Interviewer: What chemical problem does this site on the bacterial DUF4160 domain-containing protein pose?

Designer: It is crowded with lysines and arginines, spread over strands, loops and a helix. These side chains are flexible and comfortable in water, so a binder must offer partners worth the loss of that freedom. All structures and outcomes here come from computation, not experiment.

Interviewer: The target sequence is: MPFELKIPPPWRSQGWKVKVRDRERVEPPHVTILHKTTAWRLELRGGEFLDREPDPGRVPHQVIDWVRQNIEVFRSNWDRMYPENPLASRRPDCEDDESQEK

The starting design, a 79-residue minibinder, is: SNETEKEIREFAEEKKEDALEDEEVKENPKEYIKTLEDVIKDLDVDEEEEDEGLSEEEKKKKGYKKAAKEAIEFVKANS

Folding the sequences together gives this model.
Amino acid sequence: MPFELKIPPPWRSQGWKVKVRDRERVEPPHVTILHKTTAWRLELRGGEFLDREPDPGRVPHQVIDWVRQNIEVFRSNWDRMYPENPLASRRPDCEDDESQEK
Amino acid sequence: SNETEKEIREFAEEKKEDALEDEEVKENPKEYIKTLEDVIKDLDVDEEEEDEGLSEEEKKKKGYKKAAKEAIEFVKANS
Repeated sequence: MPFELKIPPPWRSQGWKVKVRDRERVEPPHVTILHKTTAWRLELRGGEFLDREPDPGRVPHQVIDWVRQNIEVFRSNWDRMYPENPLASRRPDCEDDESQEK
Repeated sequence: SNETEKEIREFAEEKKEDALEDEEVKENPKEYIKTLEDVIKDLDVDEEEEDEGLSEEEKKKKGYKKAAKEAIEFVKANS
């Protein structure tokens, strides 16, 4: 089941929705901003848009700010919905690789 | 293609779920219908034309137009 956090008025009554869709297992962790038939993907690690098309400039900055202010809610729900692709599994920790050479 | 049909079906299902579960839609279904009518208006295709000769993009628009109209009827039937 997708997760939705209701965006406040006036954006909600204008048809803006923000969801973590439930079919994104192999994609970078992201939230989807929806308006009419248009969808934008905002990645959850850095809070930046994944795609140039559709143009992110079409999204009102108040919608973007609201998503970023609530990003921890979306991150938590992504990890719950995608246990095989959680945010933490992609940490860029340097592994100590001392055992490669003996 | 099967991916386009799946996207259109998901669009329709999401709009029908809103009609059943979204408190704002249930309190003002006519406003929600107007948003779906705006979607239909943006889809520049004649749905009474036969699929013969239509591009894949035009067929996709035709599919979305049909889905939005079905969602409108669903809202009317459940409000």

Each mutant is compared with the incumbent, the best design so far. Binder D22, in a loop, forms salt bridges with target K6 and K17, while E24, in helix 2, packs and pairs with target R12. Do D22Y and E24S make the binder less effective?

Designer: Yes, it is predicted to be far less effective, with no reliable pose. Removing two acids from a basic patch may be responsible, but their effects cannot be separated.

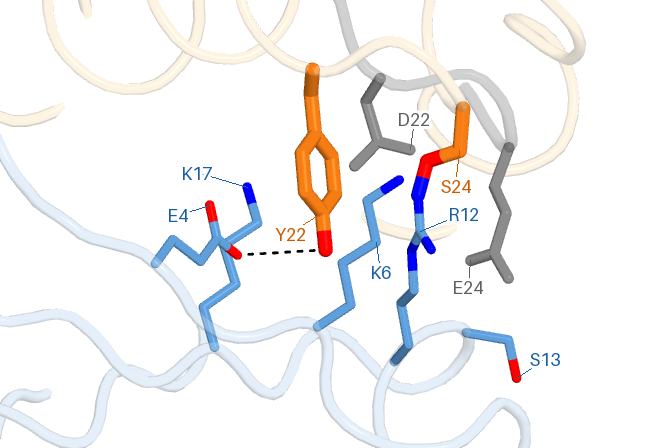
D22Y and E24S near target K6, R12 and K17, with old side chains gray, new ones orange and target residues blue. Here and below, any dashes link polar atoms that lie close in one sampled model; the discussion ignores those that don't recur across predictions.

Interviewer: Binder E10, in helix 1, pairs with target R23, and F11 and Y64, in helices 1 and 4, rest on target T37. True or false: E10Q, F11Q and Y64F together change binding very little.

Designer: False; predicted binding deteriorates sharply, and the docking becomes uncertain. A charge, an aromatic ring and a hydroxyl all go, and any could matter.

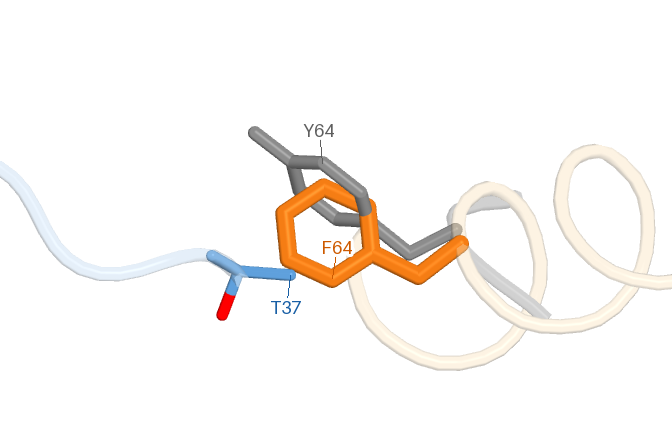
Y64F beside target T37, laid onto the earlier pose.

Interviewer: Back to the binder's D22, the partner of target K6 and K17. Would D22T alone make the binder better?

Designer: Probably, yes, and this mutant becomes the incumbent. The threonine only grazes target K6 and R12, but the pose shifts. Binder E3 now pairs with target R23 and binder E14 packs on target K17, while the contacts of F11 with target T37 and D42 with target K36 disappear. The gain seems to come from the new seating.

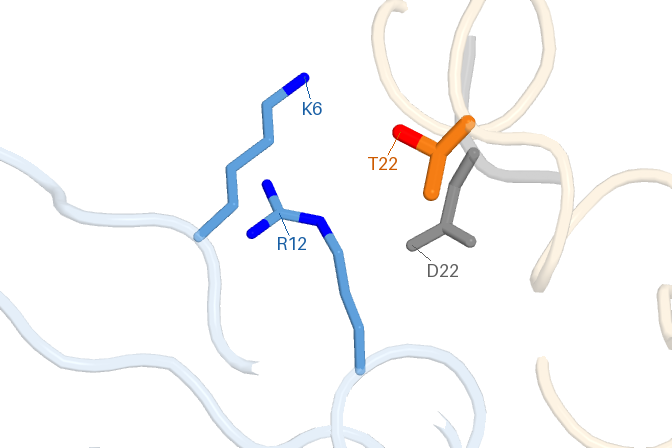
D22T near target K6 and R12, with the old binder laid onto the new pose.

Interviewer: Binder A19, in helix 1, has no lasting target contact. Is A19L something I'd regret ordering?

Designer: Probably; predicted binding gets much worse, and no convincing complex forms. Contacts don't explain it, though leucine might crowd the binder's own fold.

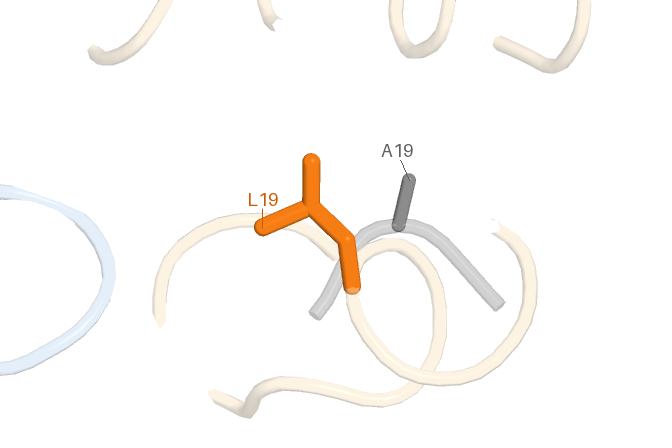
A19L laid onto the earlier pose, with no target residue close enough to draw.

Interviewer: In helix 1, E14 touches target K17 and pairs with K19, and D18 pairs with target R12 and K17. Binder E24 packs along target P9, P10, R12 and S13, hydrogen-bonding to S13 and the W11 backbone. I'm worried E14D, D18W and E24M might wreck binding. Should I be?

Designer: Yes, binding is predicted to worsen greatly, leaving no trustworthy pose. Tryptophan and methionine cannot reproduce those charged interactions, a plausible cause that says little about E14D itself.

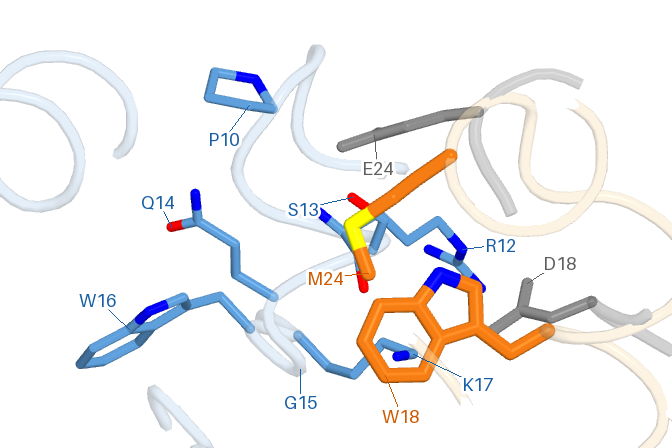
E24M and D18W near target P10, R12, S13 and K17, laid onto the earlier pose.

Interviewer: Binder V39, in helix 3, lies against target K36 and T37. Does V39M make the binder less effective?

Designer: Yes, far less in the prediction, which finds no dependable pose. Compact valine may fit against that loop where a longer methionine cannot.

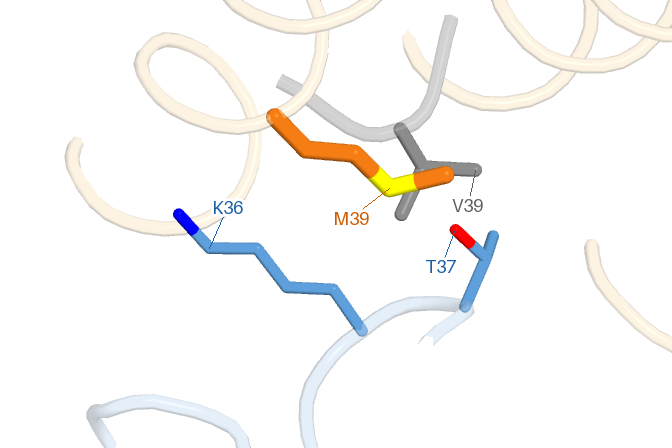
V39M beside target K36 and T37.

Interviewer: Binder E10 and F11 have no steady target contacts in this pose. True or false: E10D and F11Y change binding very little.

Designer: False; modelled binding deteriorates badly, and the binder's placement is unclear. With no contacts to lose, the cause is unexplained.

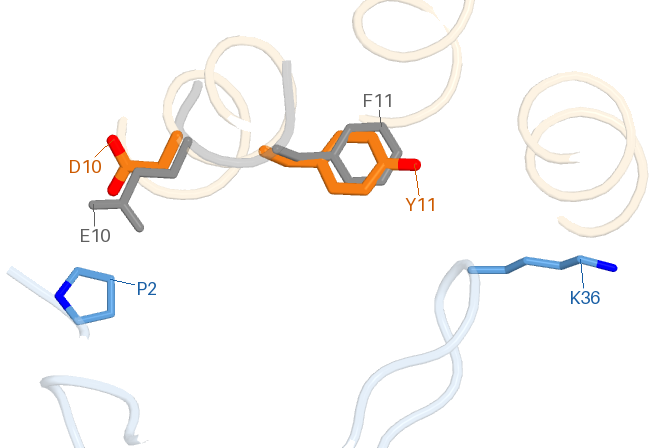
E10D and F11Y near target P2 and K36, laid onto the earlier pose.

Interviewer: Binder E10 is still unpartnered, and D38, in helix 3, packs and pairs with target K36. Would E10K with D38N make the binder better?

Designer: Probably not; it looks far worse, without a credible pose. Both replacements make the binder less negative, which may suit a basic surface poorly.

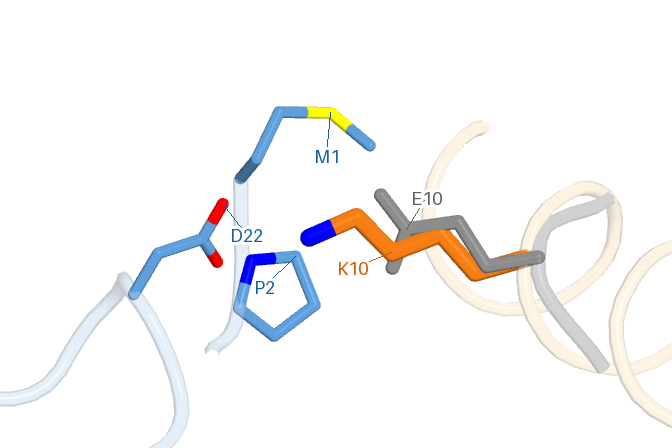
E10K near target M1, P2 and D22, laid onto the earlier pose.

Interviewer: Binder E24 holds the target's P9 to S13 stretch, and T35, in helix 3, touches target Q14 and G15. Would I regret ordering E24I with T35Q?

Designer: Probably; predicted binding gets much worse, and no pose stands out. Isoleucine cannot make glutamate's side-chain hydrogen bonds, although T35Q may share the blame.

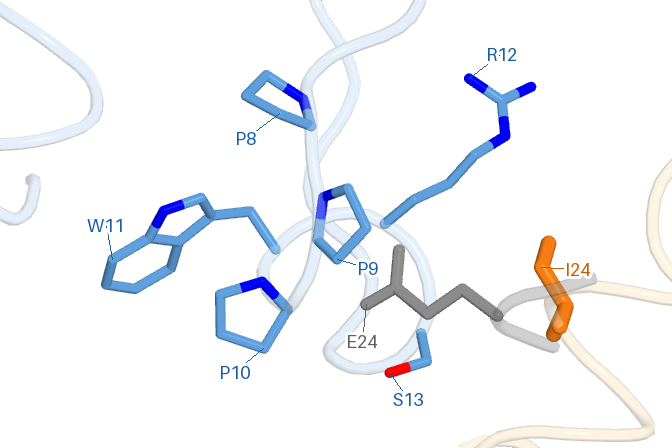
E24I near target P9, P10, W11, R12 and S13, laid onto the earlier pose.

Interviewer: Binder A77, in helix 4, makes no regular target contact. Should I worry that A77K might wreck binding?

Designer: No, it seems to leave predicted binding alone, and the incumbent stays. Lysine also stays clear of the target, which probably explains the tolerance, though binder V39 loses touch with target T37.

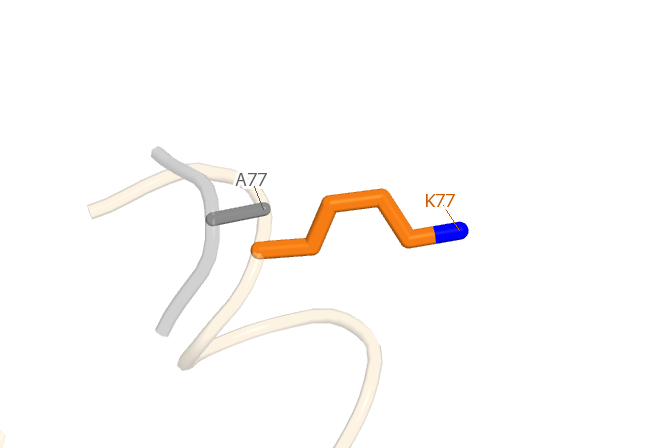
A77K, with no target residue close enough to draw.

Interviewer: Binder E14 packs on target K17 and pairs with K19, but sits near the target's like-charged E4. Does E14Y make the binder less effective?

Designer: Yes, the prediction is far weaker, with no settled pose. Tyrosine would remove the repulsion, but losing the salt bridge and adding bulk apparently cost more.

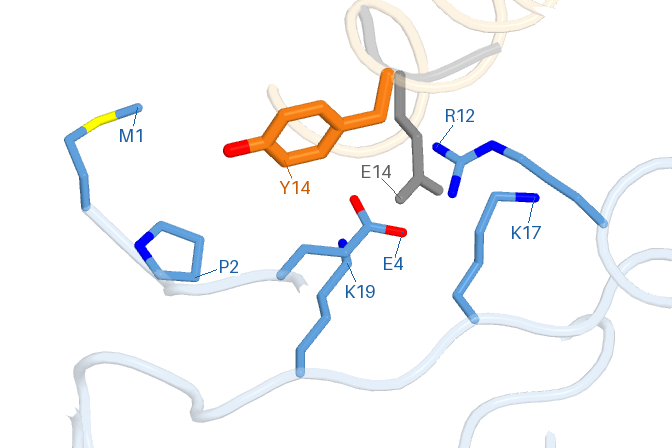
E14Y near target E4, K17 and K19, laid onto the earlier pose.

Interviewer: Binder E31, in helix 3, touches and hydrogen-bonds to target Q14. True or false: E31K changes binding very little.

Designer: False; computed binding deteriorates steeply, and the pose is left in doubt. Lysine cannot accept a hydrogen bond, and its charge is probably unwelcome here.

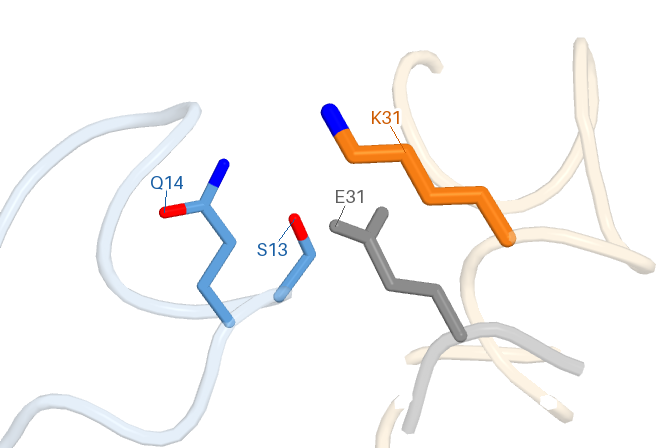
E31K near target S13 and Q14.

Interviewer: Binder E14 contacts target K17 and K19, T22 brushes target K6 and R12, and T35 touches target Q14 and G15. Would E14D, T22D and T35L make the binder better?

Designer: Probably, yes, by a large margin, so all three pass into the new incumbent. The pose shifts again. D14 makes a backbone hydrogen bond with target K19 and pairs with R21 and R23. The restored D22 pairs with target K6 and K17, despite nearby E4, and L35 rests on target G15. Binder F11 regains target T37, while D18 loses target R12. The acids may now match the basic residues better, though no replacement can take sole credit.

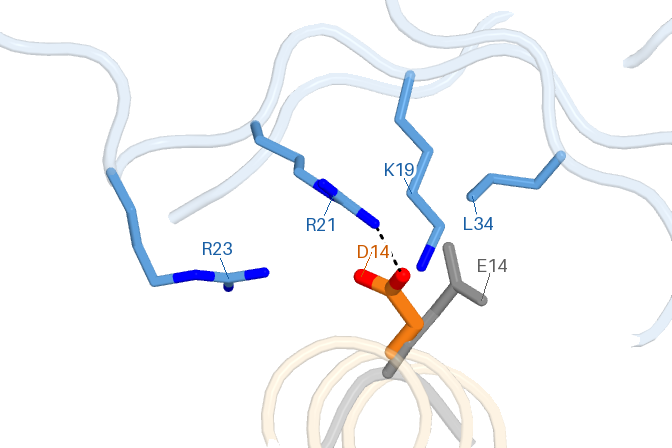
E14D near target K19, R21, R23 and L34, with the old binder laid onto the new pose.

Interviewer: Binder F11 now packs on target K36 and T37. D18 pairs with target K17 and K19, close to E4. Would I regret ordering F11T with D18E?

Designer: Probably; predicted binding gets far worse. T11 keeps only target T37, and E18 still touches target K17 but pairs only with K19. Binder E13 and E17 also lose salt bridges. The smaller surface at 11 or the longer acid at 18 could be responsible.

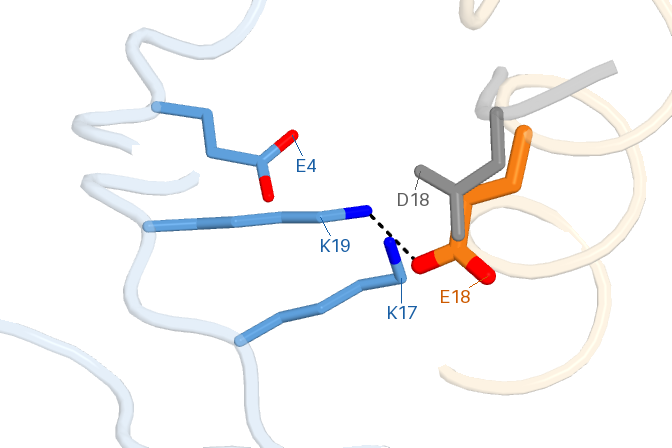
D18E near target E4, K17 and K19.

Interviewer: Binder D18 bridges those two lysines, E21 at the end of helix 1 touches target M1, and E24 packs and pairs with target R12. Should I fear that D18H, E21N and E24D might wreck binding?

Designer: Yes, binding is predicted to worsen severely. H18 touches target K17 but makes neither salt bridge, N21 keeps target M1, and D24 trades target R12 for K6. Losing the acid between the lysines is a likely contributor.

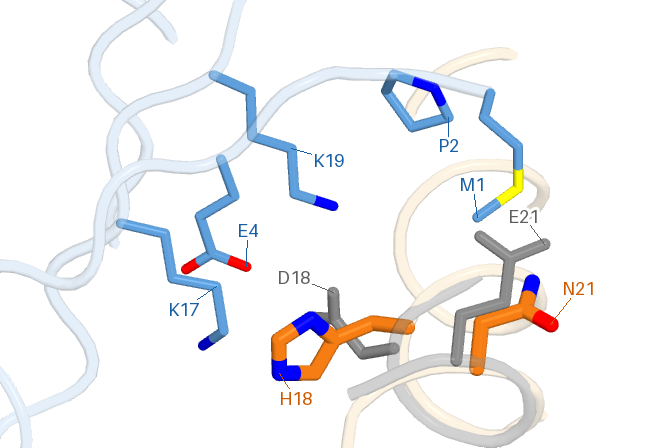
D18H and E21N near target M1, K17 and K19.

Interviewer: Binder E10 now packs and pairs with target R21, and F11 lies on target K36 and T37. Do E10D and F11Y make this incumbent less effective?

Designer: No, it is predicted to be more effective, and both carry forward. D10 pairs with target R21 and R23, while Y11 keeps target T37. Binder D14 gains packing on target L34, and E13 loses its salt bridge to target R23. This same pair fares badly in the previous pose, so its value seems to depend on position 10 already facing the arginines.

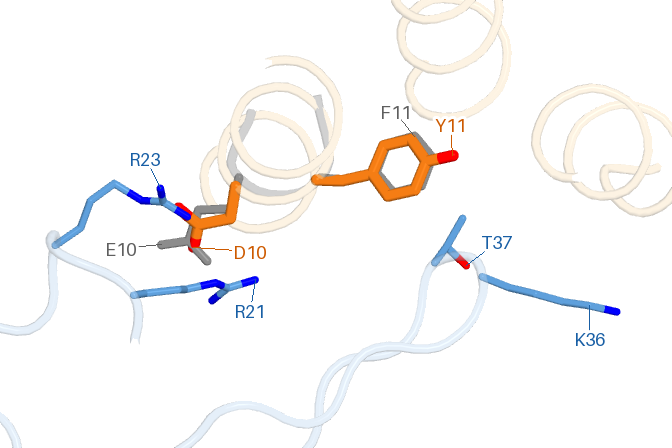
E10D and F11Y near target R21, R23, K36 and T37.

Interviewer: Binder E24 touches target K6 and pairs with R12. In helix 3, Y32 grazes target K17 and L35 rests on target G15. True or false: E24K, Y32W and L35S change binding very little.

Designer: False; predicted binding deteriorates. None of the new side chains holds a steady target contact. Charge reversal beside an arginine and lost leucine packing are both plausible causes.

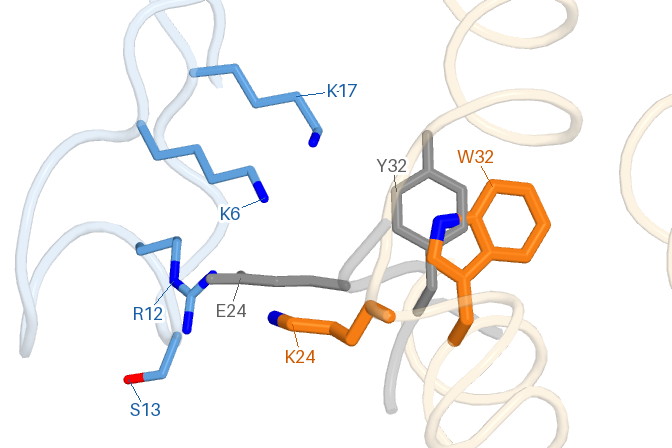
E24K and Y32W near target K6, R12 and K17.

Interviewer: Binder D14 has its backbone hydrogen bond with target K19, pairs with R21 and R23, and packs on L34. Would D14E make the binder better?

Designer: Probably not; it looks far worse. E14 pairs with target K19 and R21, but loses the hydrogen bond, R23 and L34. Binder D10 also loses target R21. The charge is unchanged, so the extra methylene probably misplaces the carboxylate in this pose.

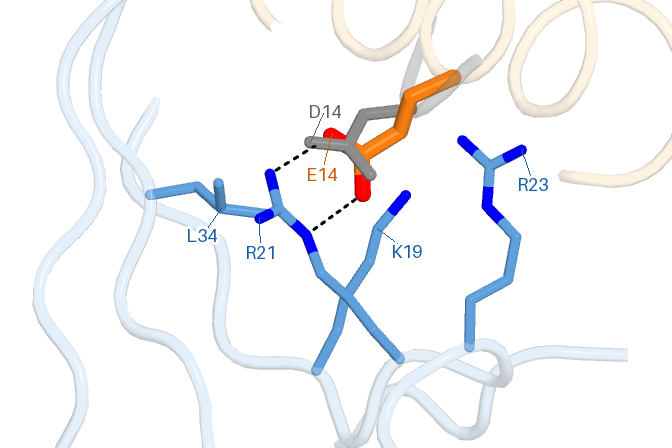
D14E near target K19, R21, R23 and L34.

Interviewer: Which design comes out best overall?

Designer: The one carrying E10D, F11Y, E14D and T35L, with D22 restored. Its interface is confidently modelled, and it is predicted to bind far better than the start.

Its sequence is: SNETEKEIRDYAEDKKEDALEDEEVKENPKEYIKLLEDVIKDLDVDEEEEDEGLSEEEKKKKGYKKAAKEAIEFVKANS

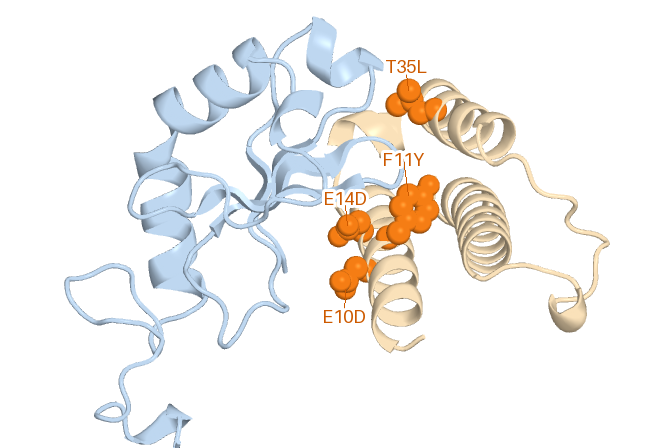
The final complex, with the target pale blue, the binder pale orange and side chains that differ from the start as orange spheres.

Interviewer: What does this target want from a binder?

Designer: The predictions favor a row of precisely placed acids along helix 1 and just beyond. Binder D10 and D14 meet target R21 and R23, E17 and D18 meet target K19, and D18, D22 and E24 between them cover target K17, K6 and R12. The clearest preference is aspartate over glutamate at 14 in the final pose, while the evidence at 10, 18 and 24 comes from combined replacements.

Around those acids, the favored design places binder Y11 and Y64 on target T37, L35 on target G15, and compact V39 and acidic D42 at target K36. The predictions argue against making the contact face more positive, and against extra bulk at binder positions 14, 19 and 39, at least in the pose where it is tried. They also favor judging each replacement in context, since the same side chains can hurt in one pose and help in another.